# Mutating a minibinder against an archaeal DUF86 protein

The starting design is a 70-residue minibinder that lays its first and third helices against a mostly helical face of its target, a DUF86 domain-containing protein from Archaea.

Target sequence: MVRDRIVRTKLQEIKENLTIVKKNLPETYEKFSKMGLVKDGIYKKIEFCIQNVIDICSILNADLELGLPADETAIIENITRHGIIDQNLSEKLKLMKGFRNILVHRYGNIHDKQAFTVINDNLGDFNQFIKEITHFLNENTVV

Starting binder sequence: EIFFDADIEDPDDLDGVAFQAWLAYREEGVPGEEAERRILEEYSHLSPESQDRLRRFLRLLRRFLRRRRR

In silico complex, binder last:
Amino acid sequence: MVRDRIVRTKLQEIKENLTIVKKNLPETYEKFSKMGLVKDGIYKKIEFCIQNVIDICSILNADLELGLPADETAIIENITRHGIIDQNLSEKLKLMKGFRNILVHRYGNIHDKQAFTVINDNLGDFNQFIKEITHFLNENTVV
Amino acid sequence: EIFFDADIEDPDDLDGVAFQAWLAYREEGVPGEEAERRILEEYSHLSPESQDRLRRFLRLLRRFLRRRRR
Repeated sequence: MVRDRIVRTKLQEIKENLTIVKKNLPETYEKFSKMGLVKDGIYKKIEFCIQNVIDICSILNADLELGLPADETAIIENITRHGIIDQNLSEKLKLMKGFRNILVHRYGNIHDKQAFTVINDNLGDFNQFIKEITHFLNENTVV
Repeated sequence: EIFFDADIEDPDDLDGVAFQAWLAYREEGVPGEEAERRILEEYSHLSPESQDRLRRFLRLLRRFLRRRRR
């Protein structure tokens, strides 16, 4: 029913990229601003992590037949309505999606200081997502 | 400053535009409530549906990003 292996693979990809981001993300914007290509690599890895979050939600939407969503926000709302994630995480994922759109469509105009603050303050949201999806999979795909 | 959006009627792209504009105002020291007001005014030419989506997304931004103090 649910493509458990694909979802778990995408969760592992998030974990691996977060580990690299955490090792390279400095404590201050001043250091972040001077990292050159490493800064670009951090942004790209955050974009990939958010894309994996959206892809997992899309897979669950399809495999659990939660309806035909009109957009990516509706995908997140369907997952929430079915109890897979709580409302607080749901709203954090909507903000992640908005931030990902900056990285994809507005990269040349990104405000590095504010983006650093958003990344630094919200990395824990990925861990919450991993925890809630893993819990759902363990409860629904007993081996 | 000039918003060259390929498809401003795409709801997912509108969220990114709003987020970027909000971050720009916050970088200038504009309080979140005033940033929200200015953005809604700047996009008052959009459809009512797009304005409603913009308003909801800006409300999320203000609520969640304001709380990130420690």

On binder helix 1, Phe19 rests on a nonpolar patch around target Gly98, Phe99 and Ile102, while Gln20 hydrogen-bonds to the backbone of target Asn109. Nearby binder aspartates pair with target Lys97 and Arg106. On helix 3, Phe57, Leu60, Leu61 and Phe64 gather around target Leu95.

All structures and outcomes here are computed predictions, untested in the laboratory. Each variant is built from and compared with the template, the best design up to that point. Residues belong to the binder unless marked as the target's.

## D13N and L60F

Are D13N and L60F likely to make the binder stickier? No, predicted binding is far weaker.

In the template, Asp13 on helix 1 forms a salt bridge with target Arg106, and Leu60 on helix 3 nestles against target Glu91, Lys94 and Leu95. The variant cannot be placed reliably. Asparagine removes a charge and phenylalanine may crowd the site, so either could be responsible.

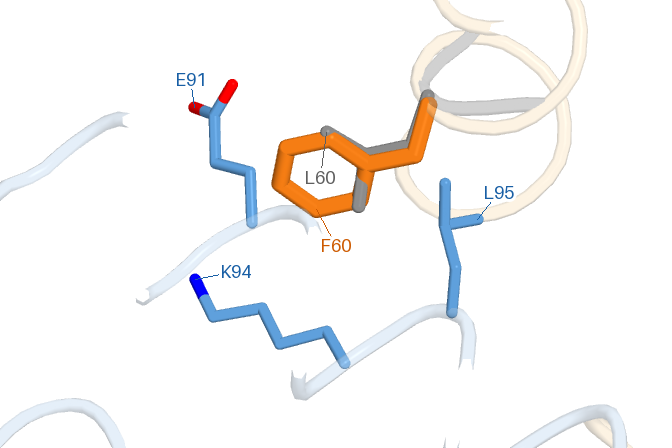
L60F is overlaid on the template's pose beside target Glu91, Lys94 and Leu95, with the old side chain gray, the new one orange and target residues blue. The close-ups each come from a single predicted structure, whose polar contacts are dashed; some don't hold up in repeat predictions, and the text doesn't count them.

## D15P and R26N

Is the binder worse after D15P and R26N? Yes, it is predicted to bind much worse.

On helix 1, Asp15 pairs with target Lys97 and Arg26 grazes target Gln114. No dependable bound structure emerges once they are replaced. Proline cannot make that salt bridge and may distort the helix, though its effect is not separated from that of R26N.

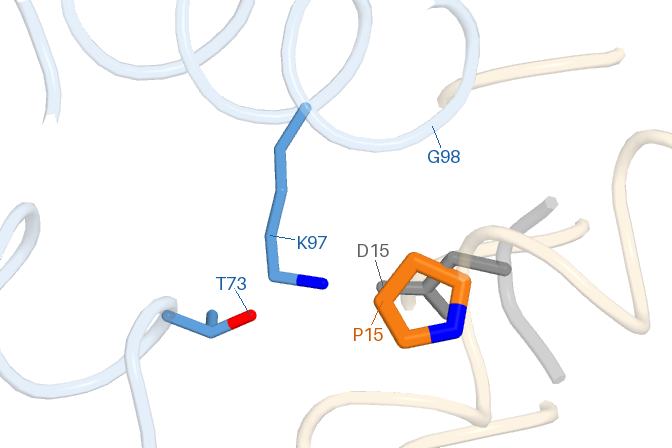
D15P is shown with target Thr73, Lys97 and Gly98.

## D15Y and L23T

Is the variant with D15Y and L23T worth synthesizing for tighter binding? No, it is expected to bind far worse.

Tyrosine removes the charge facing target Lys97, and threonine shortens the helix 1 side chain that leans on target Gln114. Threonine also suits helices less than leucine does. These are only possible causes, because the variant's position on the target is uncertain.

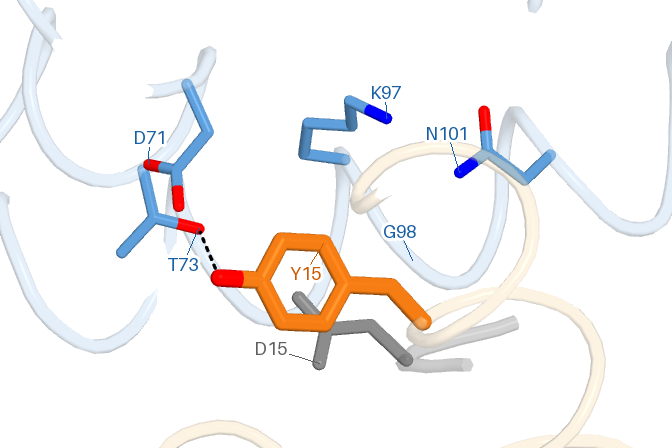
D15Y appears among target Asp71, Thr73, Lys97, Gly98 and Asn101.

## D15S and F64E

Should D15S and F64E make the binder stickier? No, the prediction is for a much looser hold.

Serine gives up the salt bridge to target Lys97. Glutamate replaces a helix 3 ring lying across target Glu91, Lys92 and Leu95, which would put a negative charge near both an acid and a nonpolar side chain. No clear binding mode remains. All three replacements of Asp15 fare badly, suggesting that its charge matters, but each comes with another mutation.

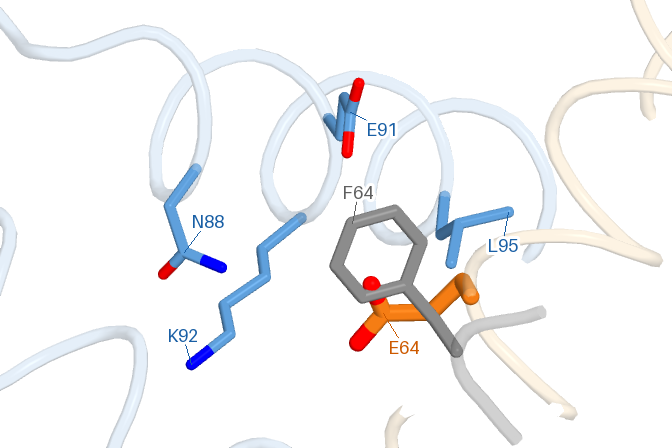
F64E is shown with target Asn88, Glu91, Lys92 and Leu95.

## L40I and R56A

Does the binder do worse with L40I and R56A? No, it is predicted to bind better, and both mutations enter the template.

Neither position 40 on helix 2 nor position 56 on helix 3 consistently touches the target, before or after. Elsewhere, Phe4 gains contact with target Asn109, and Val17 with target Arg106. The benefit may be indirect, perhaps through how the helices settle, and cannot be assigned to one mutation.

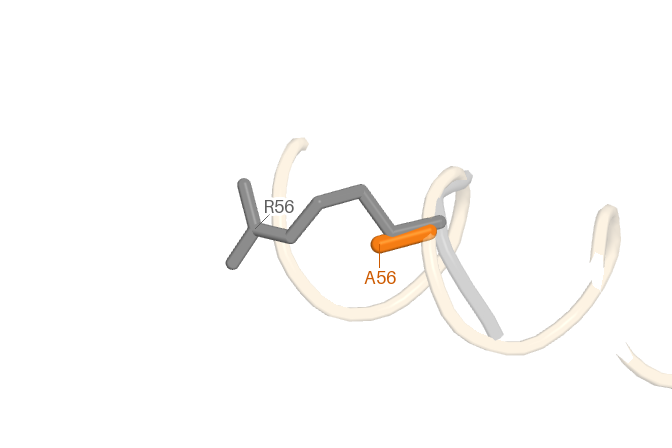
R56A is shown with no target residue near enough to draw.

## I8L and R67P

Is the variant with I8L and R67P worth making for a tighter grip? Yes, predicted binding improves, and both mutations are carried forward.

Both are loop positions without lasting target contact in either form. Compared with the previous template, Arg26 and Glu27 gain hydrogen bonds to target Gln114, while Asp13 and Val17 leave target Arg106 and now touch target Tyr107. The contacts do not reveal how the loop mutations produce this shift.

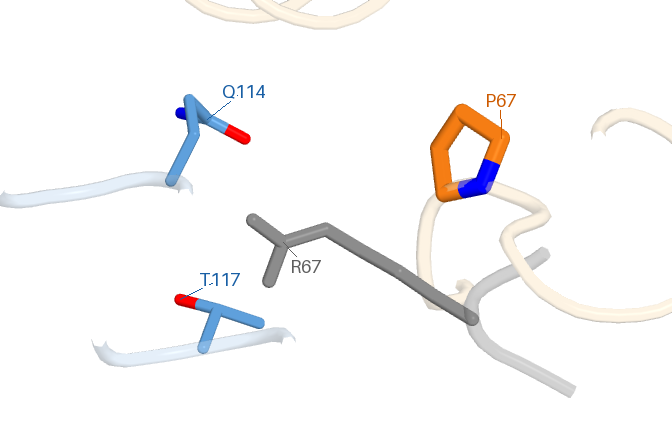
R67P is shown with target Gln114 and Thr117.

## F4Y and F57R

Are F4Y and F57R likely to help the binder stick? No, computed binding falls sharply.

In the template, the loop residue Phe4 lies against target Tyr107 and Gly108, and Phe57 on helix 3 covers target Leu95. The variant has no trustworthy placement. Tyrosine adds only a hydroxyl, whereas arginine brings charge into a nonpolar cluster, making F57R the likelier but unproven cause.

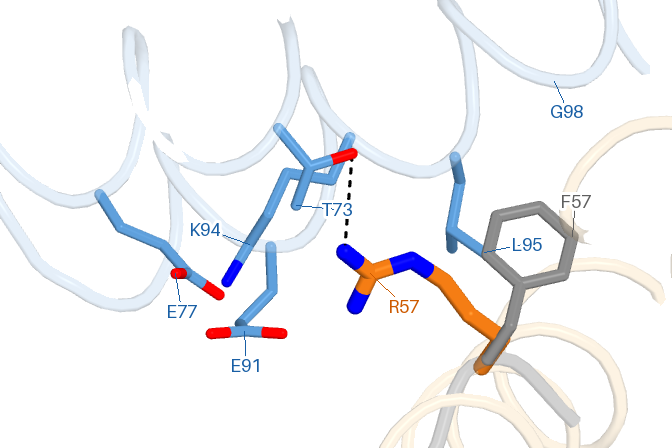
F57R appears among target Thr73, Glu77, Glu91, Lys94, Leu95 and Gly98.

## R63M and R68M

Is the binder worse than the template after R63M and R68M? Yes, it is predicted to be far worse.

Arg63 on helix 3 forms a salt bridge with target Glu91, and Arg68 in the tail just reaches target Asp121. Methionine is long but neutral, so neither replacement complements these acids. That loss may be why the variant finds no convincing seat on the target.

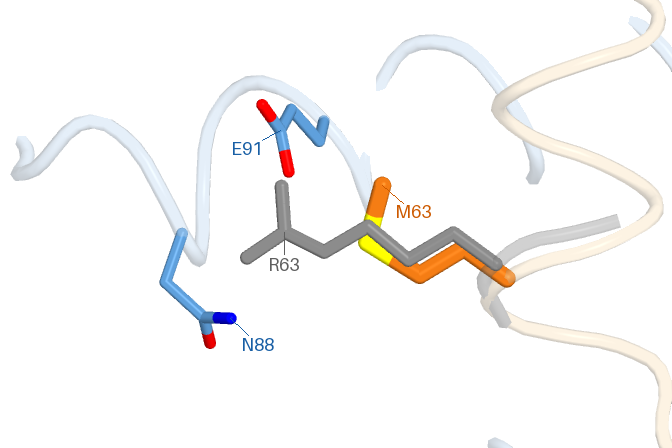
R63M is shown with target Asn88 and Glu91.

## V17M and R68K

Would V17M with R68K be worth synthesizing for tighter binding? No, it is expected to bind worse.

Val17 on helix 1 rests against target Tyr107, whereas methionine only skims target Arg106. In the tail, Lys68 keeps the positive charge and touches target Asp121 more fully than arginine does. Meanwhile Arg26 loses its hold on target Gln114. The helix 1 losses plausibly outweigh both the tail contact and the separation of Asp12 from the like-charged target Asp71.

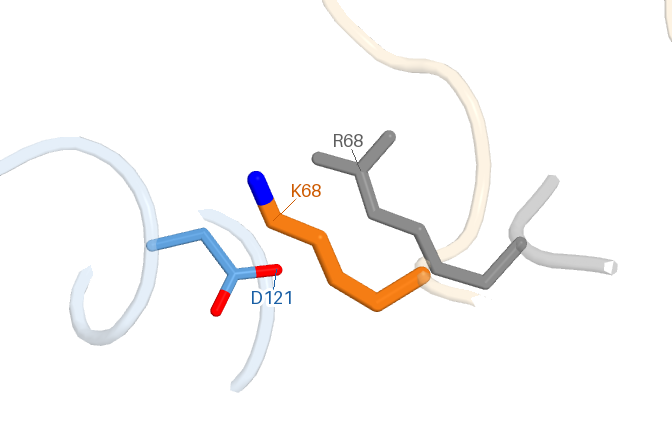
R68K is shown beside target Asp121.

## D13I and E27N

Will D13I and E27N make the binder stickier? No, it is modelled as much less sticky.

These positions lie toward opposite ends of helix 1. Isoleucine cannot reproduce the hydrogen bond from Asp13 to target Tyr107 and hardly reaches that residue. Asn27 still touches target Gln114 but hydrogen-bonds to target His111 instead. Arg26 also loses its bond to target Gln114, and Ala24 its contact with target His111, so the helix appears less well secured at both ends.

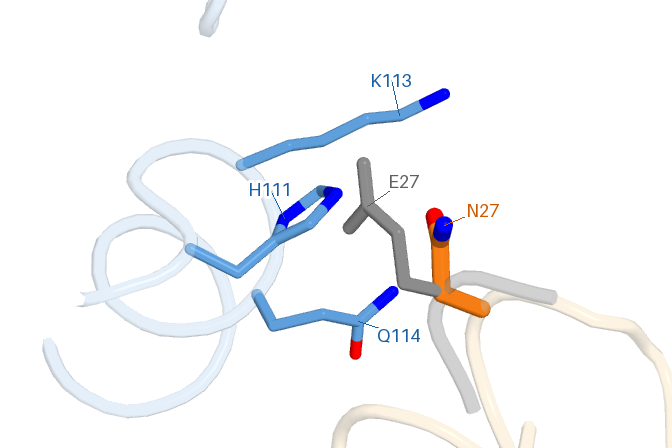
E27N is shown with target His111, Lys113 and Gln114.

## D13W and Q20Y

Do D13W and Q20Y leave the binder worse off? Yes, predicted binding is far poorer.

Trp13 trades the hydrogen bond to target Tyr107 for contact with target His105. In the template, Gln20 lies on target Ile102 and bonds to the backbone of target Tyr107 and Asn109. Tyr20 spreads across target Ile102, Arg106, Asn109 and His111 but keeps only the latter bond. Added aromatic surface apparently does not make up for well-placed polar groups.

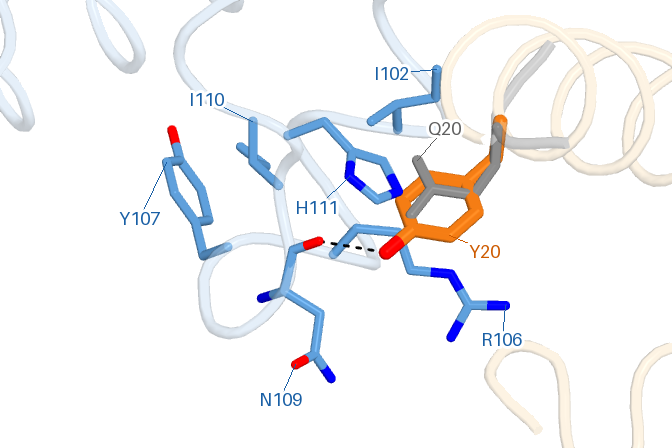
Q20Y appears among target Ile102, Arg106, Tyr107, Asn109, Ile110 and His111.

## F19Y and E27S

Does the variant with F19Y and E27S merit synthesis as a tighter binder? No, its predicted affinity is much lower.

Tyr19 touches target Gly98, Phe99 and Ile102 just as phenylalanine does, but its hydroxyl may be costly to bury there. The short Ser27 bonds to target His111 in place of target Gln114, and Arg26 loses its bond to that glutamine too. Either mutation could explain the drop, which comes despite a new contact between Phe3 and target Arg106.

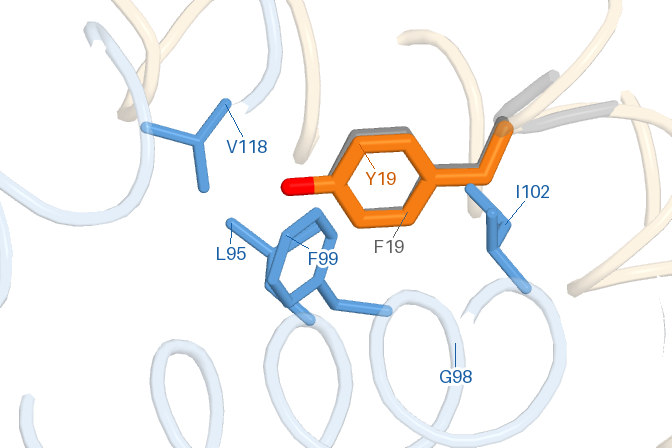
F19Y is shown with target Leu95, Gly98, Phe99, Ile102 and Val118.

## Q20N and L61M

Are Q20N and L61M likely to give a stickier binder? No, it is expected to be far less sticky.

Asparagine is one carbon shorter than glutamine, and although it still touches target Ile102, it misses the backbone of target Tyr107 and Asn109. Met61 on helix 3 retains leucine's contact with target Leu95. Phe19 gains contact with target Val118, but Arg26 and Glu27 lose their bonds to target Gln114. Lost reach at position 20 is a plausible cause, though L61M may contribute.

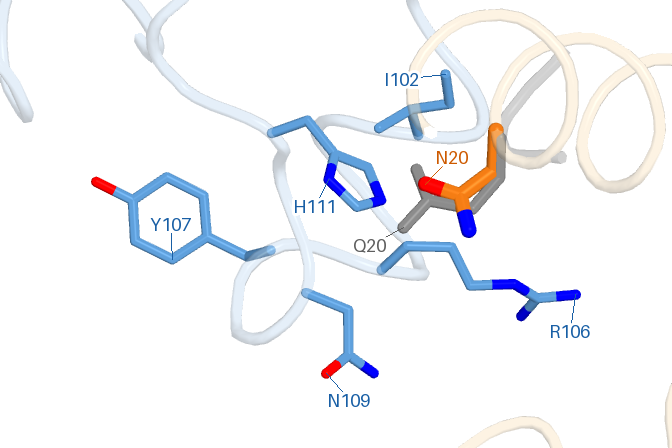
Q20N is shown with target Ile102, Arg106, Tyr107, Asn109 and His111.

## G16S and Q20Y

Is the binder worse with G16S and Q20Y? Yes, by a wide predicted margin.

Gly16 on helix 1 lightly brushes target Gly98, Asn101, Ile102 and Tyr107. Serine adds a hydrogen bond to target Asn101 but may crowd this close approach. Tyr20 again keeps the backbone bond to target Asn109 and loses the one to target Tyr107. Its poor showing with two different partners points toward tyrosine, without isolating it.

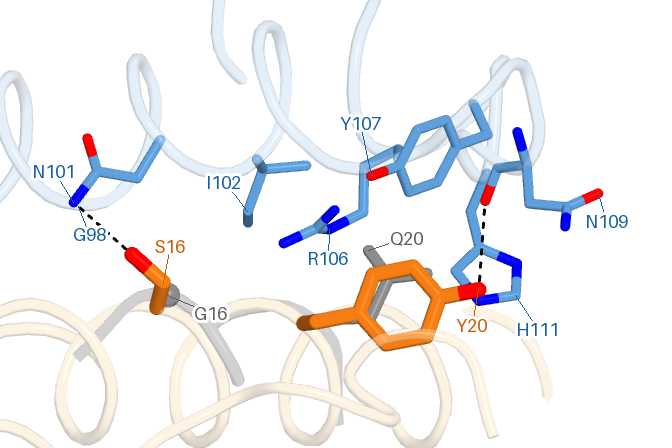
Q20Y and G16S appear with target Gly98, Asn101, Ile102, Arg106, Tyr107, Asn109 and His111.

## Q20D and L23K

If tighter binding is the goal, are Q20D and L23K worth making? No, the variant is predicted to bind far worse.

Aspartate is shorter than Gln20 and lacks an amide to donate hydrogen bonds to the target's loop backbone. Lysine puts a charge where Leu23 meets target Gln114. Either could unsettle helix 1, but the bound arrangement is too uncertain to tell.

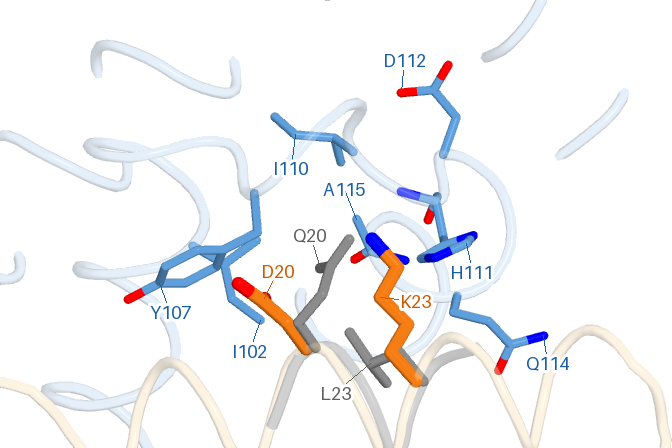
Q20D and L23K are overlaid on the template's pose near target Ile102, Tyr107, His111 and Gln114.

## P31S and R66G

Are P31S and R66G likely to make the binder stickier? Yes, it is predicted to be stickier, and both mutations are kept.

Neither loop position holds a persistent target contact before or after. Elsewhere, Phe4 comes to rest on target Arg106 and Asp13 regains its salt bridge to it, while Asp12 loses a backbone hydrogen bond to target Asn101. More flexible loops might let the binder adjust its fit, but the contacts do not establish this.

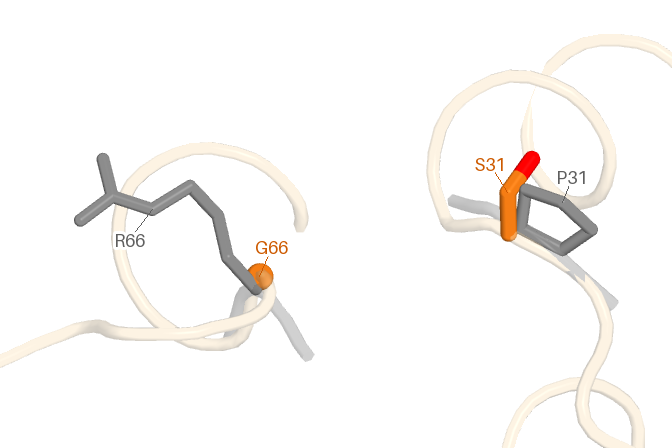
P31S and R66G are shown with no target residue near enough to draw.

## The final design

The best design overall carries I8L, P31S, L40I, R56A, R66G and R67P, and is predicted to bind far better than the start, with a confidently modelled interface.

Final binder sequence: EIFFDADLEDPDDLDGVAFQAWLAYREEGVSGEEAERRIIEEYSHLSPESQDRLRAFLRLLRRFLGPRRR

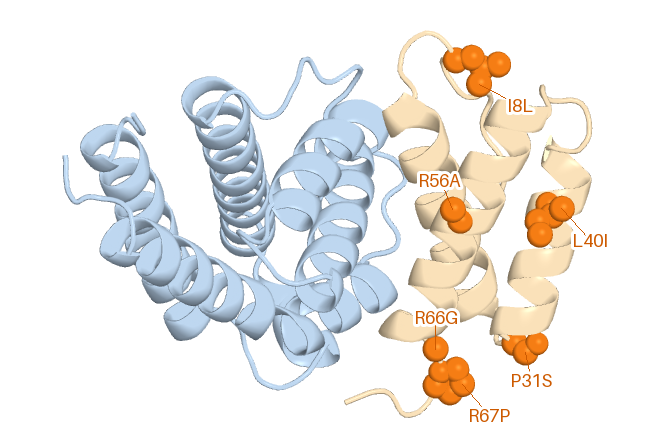
The final complex shows the target in pale blue and the binder in pale orange, with side chains that differ from the start as orange spheres.

## What does this target want from a binder?

The predictions favor a nonpolar center: Phe19 over target Gly98, Phe99 and Ile102, and Phe57, Leu60, Leu61 and Phe64 around target Leu95. Beside it, they favor glutamine at position 20, whose amide reaches the backbone of target Asn109.

At the rim, they favor acids at positions 12, 13 and 15 near target Lys97 and Arg106, with Arg53 facing target Asp71 and Arg63 facing target Glu91. Target Gln114 is best matched by Leu23 and the long polar side chains of Arg26 and Glu27.

They disfavor variants that put charge or a hydroxyl into the nonpolar center, remove rim charges, resize Gln20 or shorten Glu27. Every gain comes from positions without steady target contact, so the predictions favor preserving the interface side chains and varying the scaffold around them. Because all mutations come in pairs, each single-position preference remains an inference.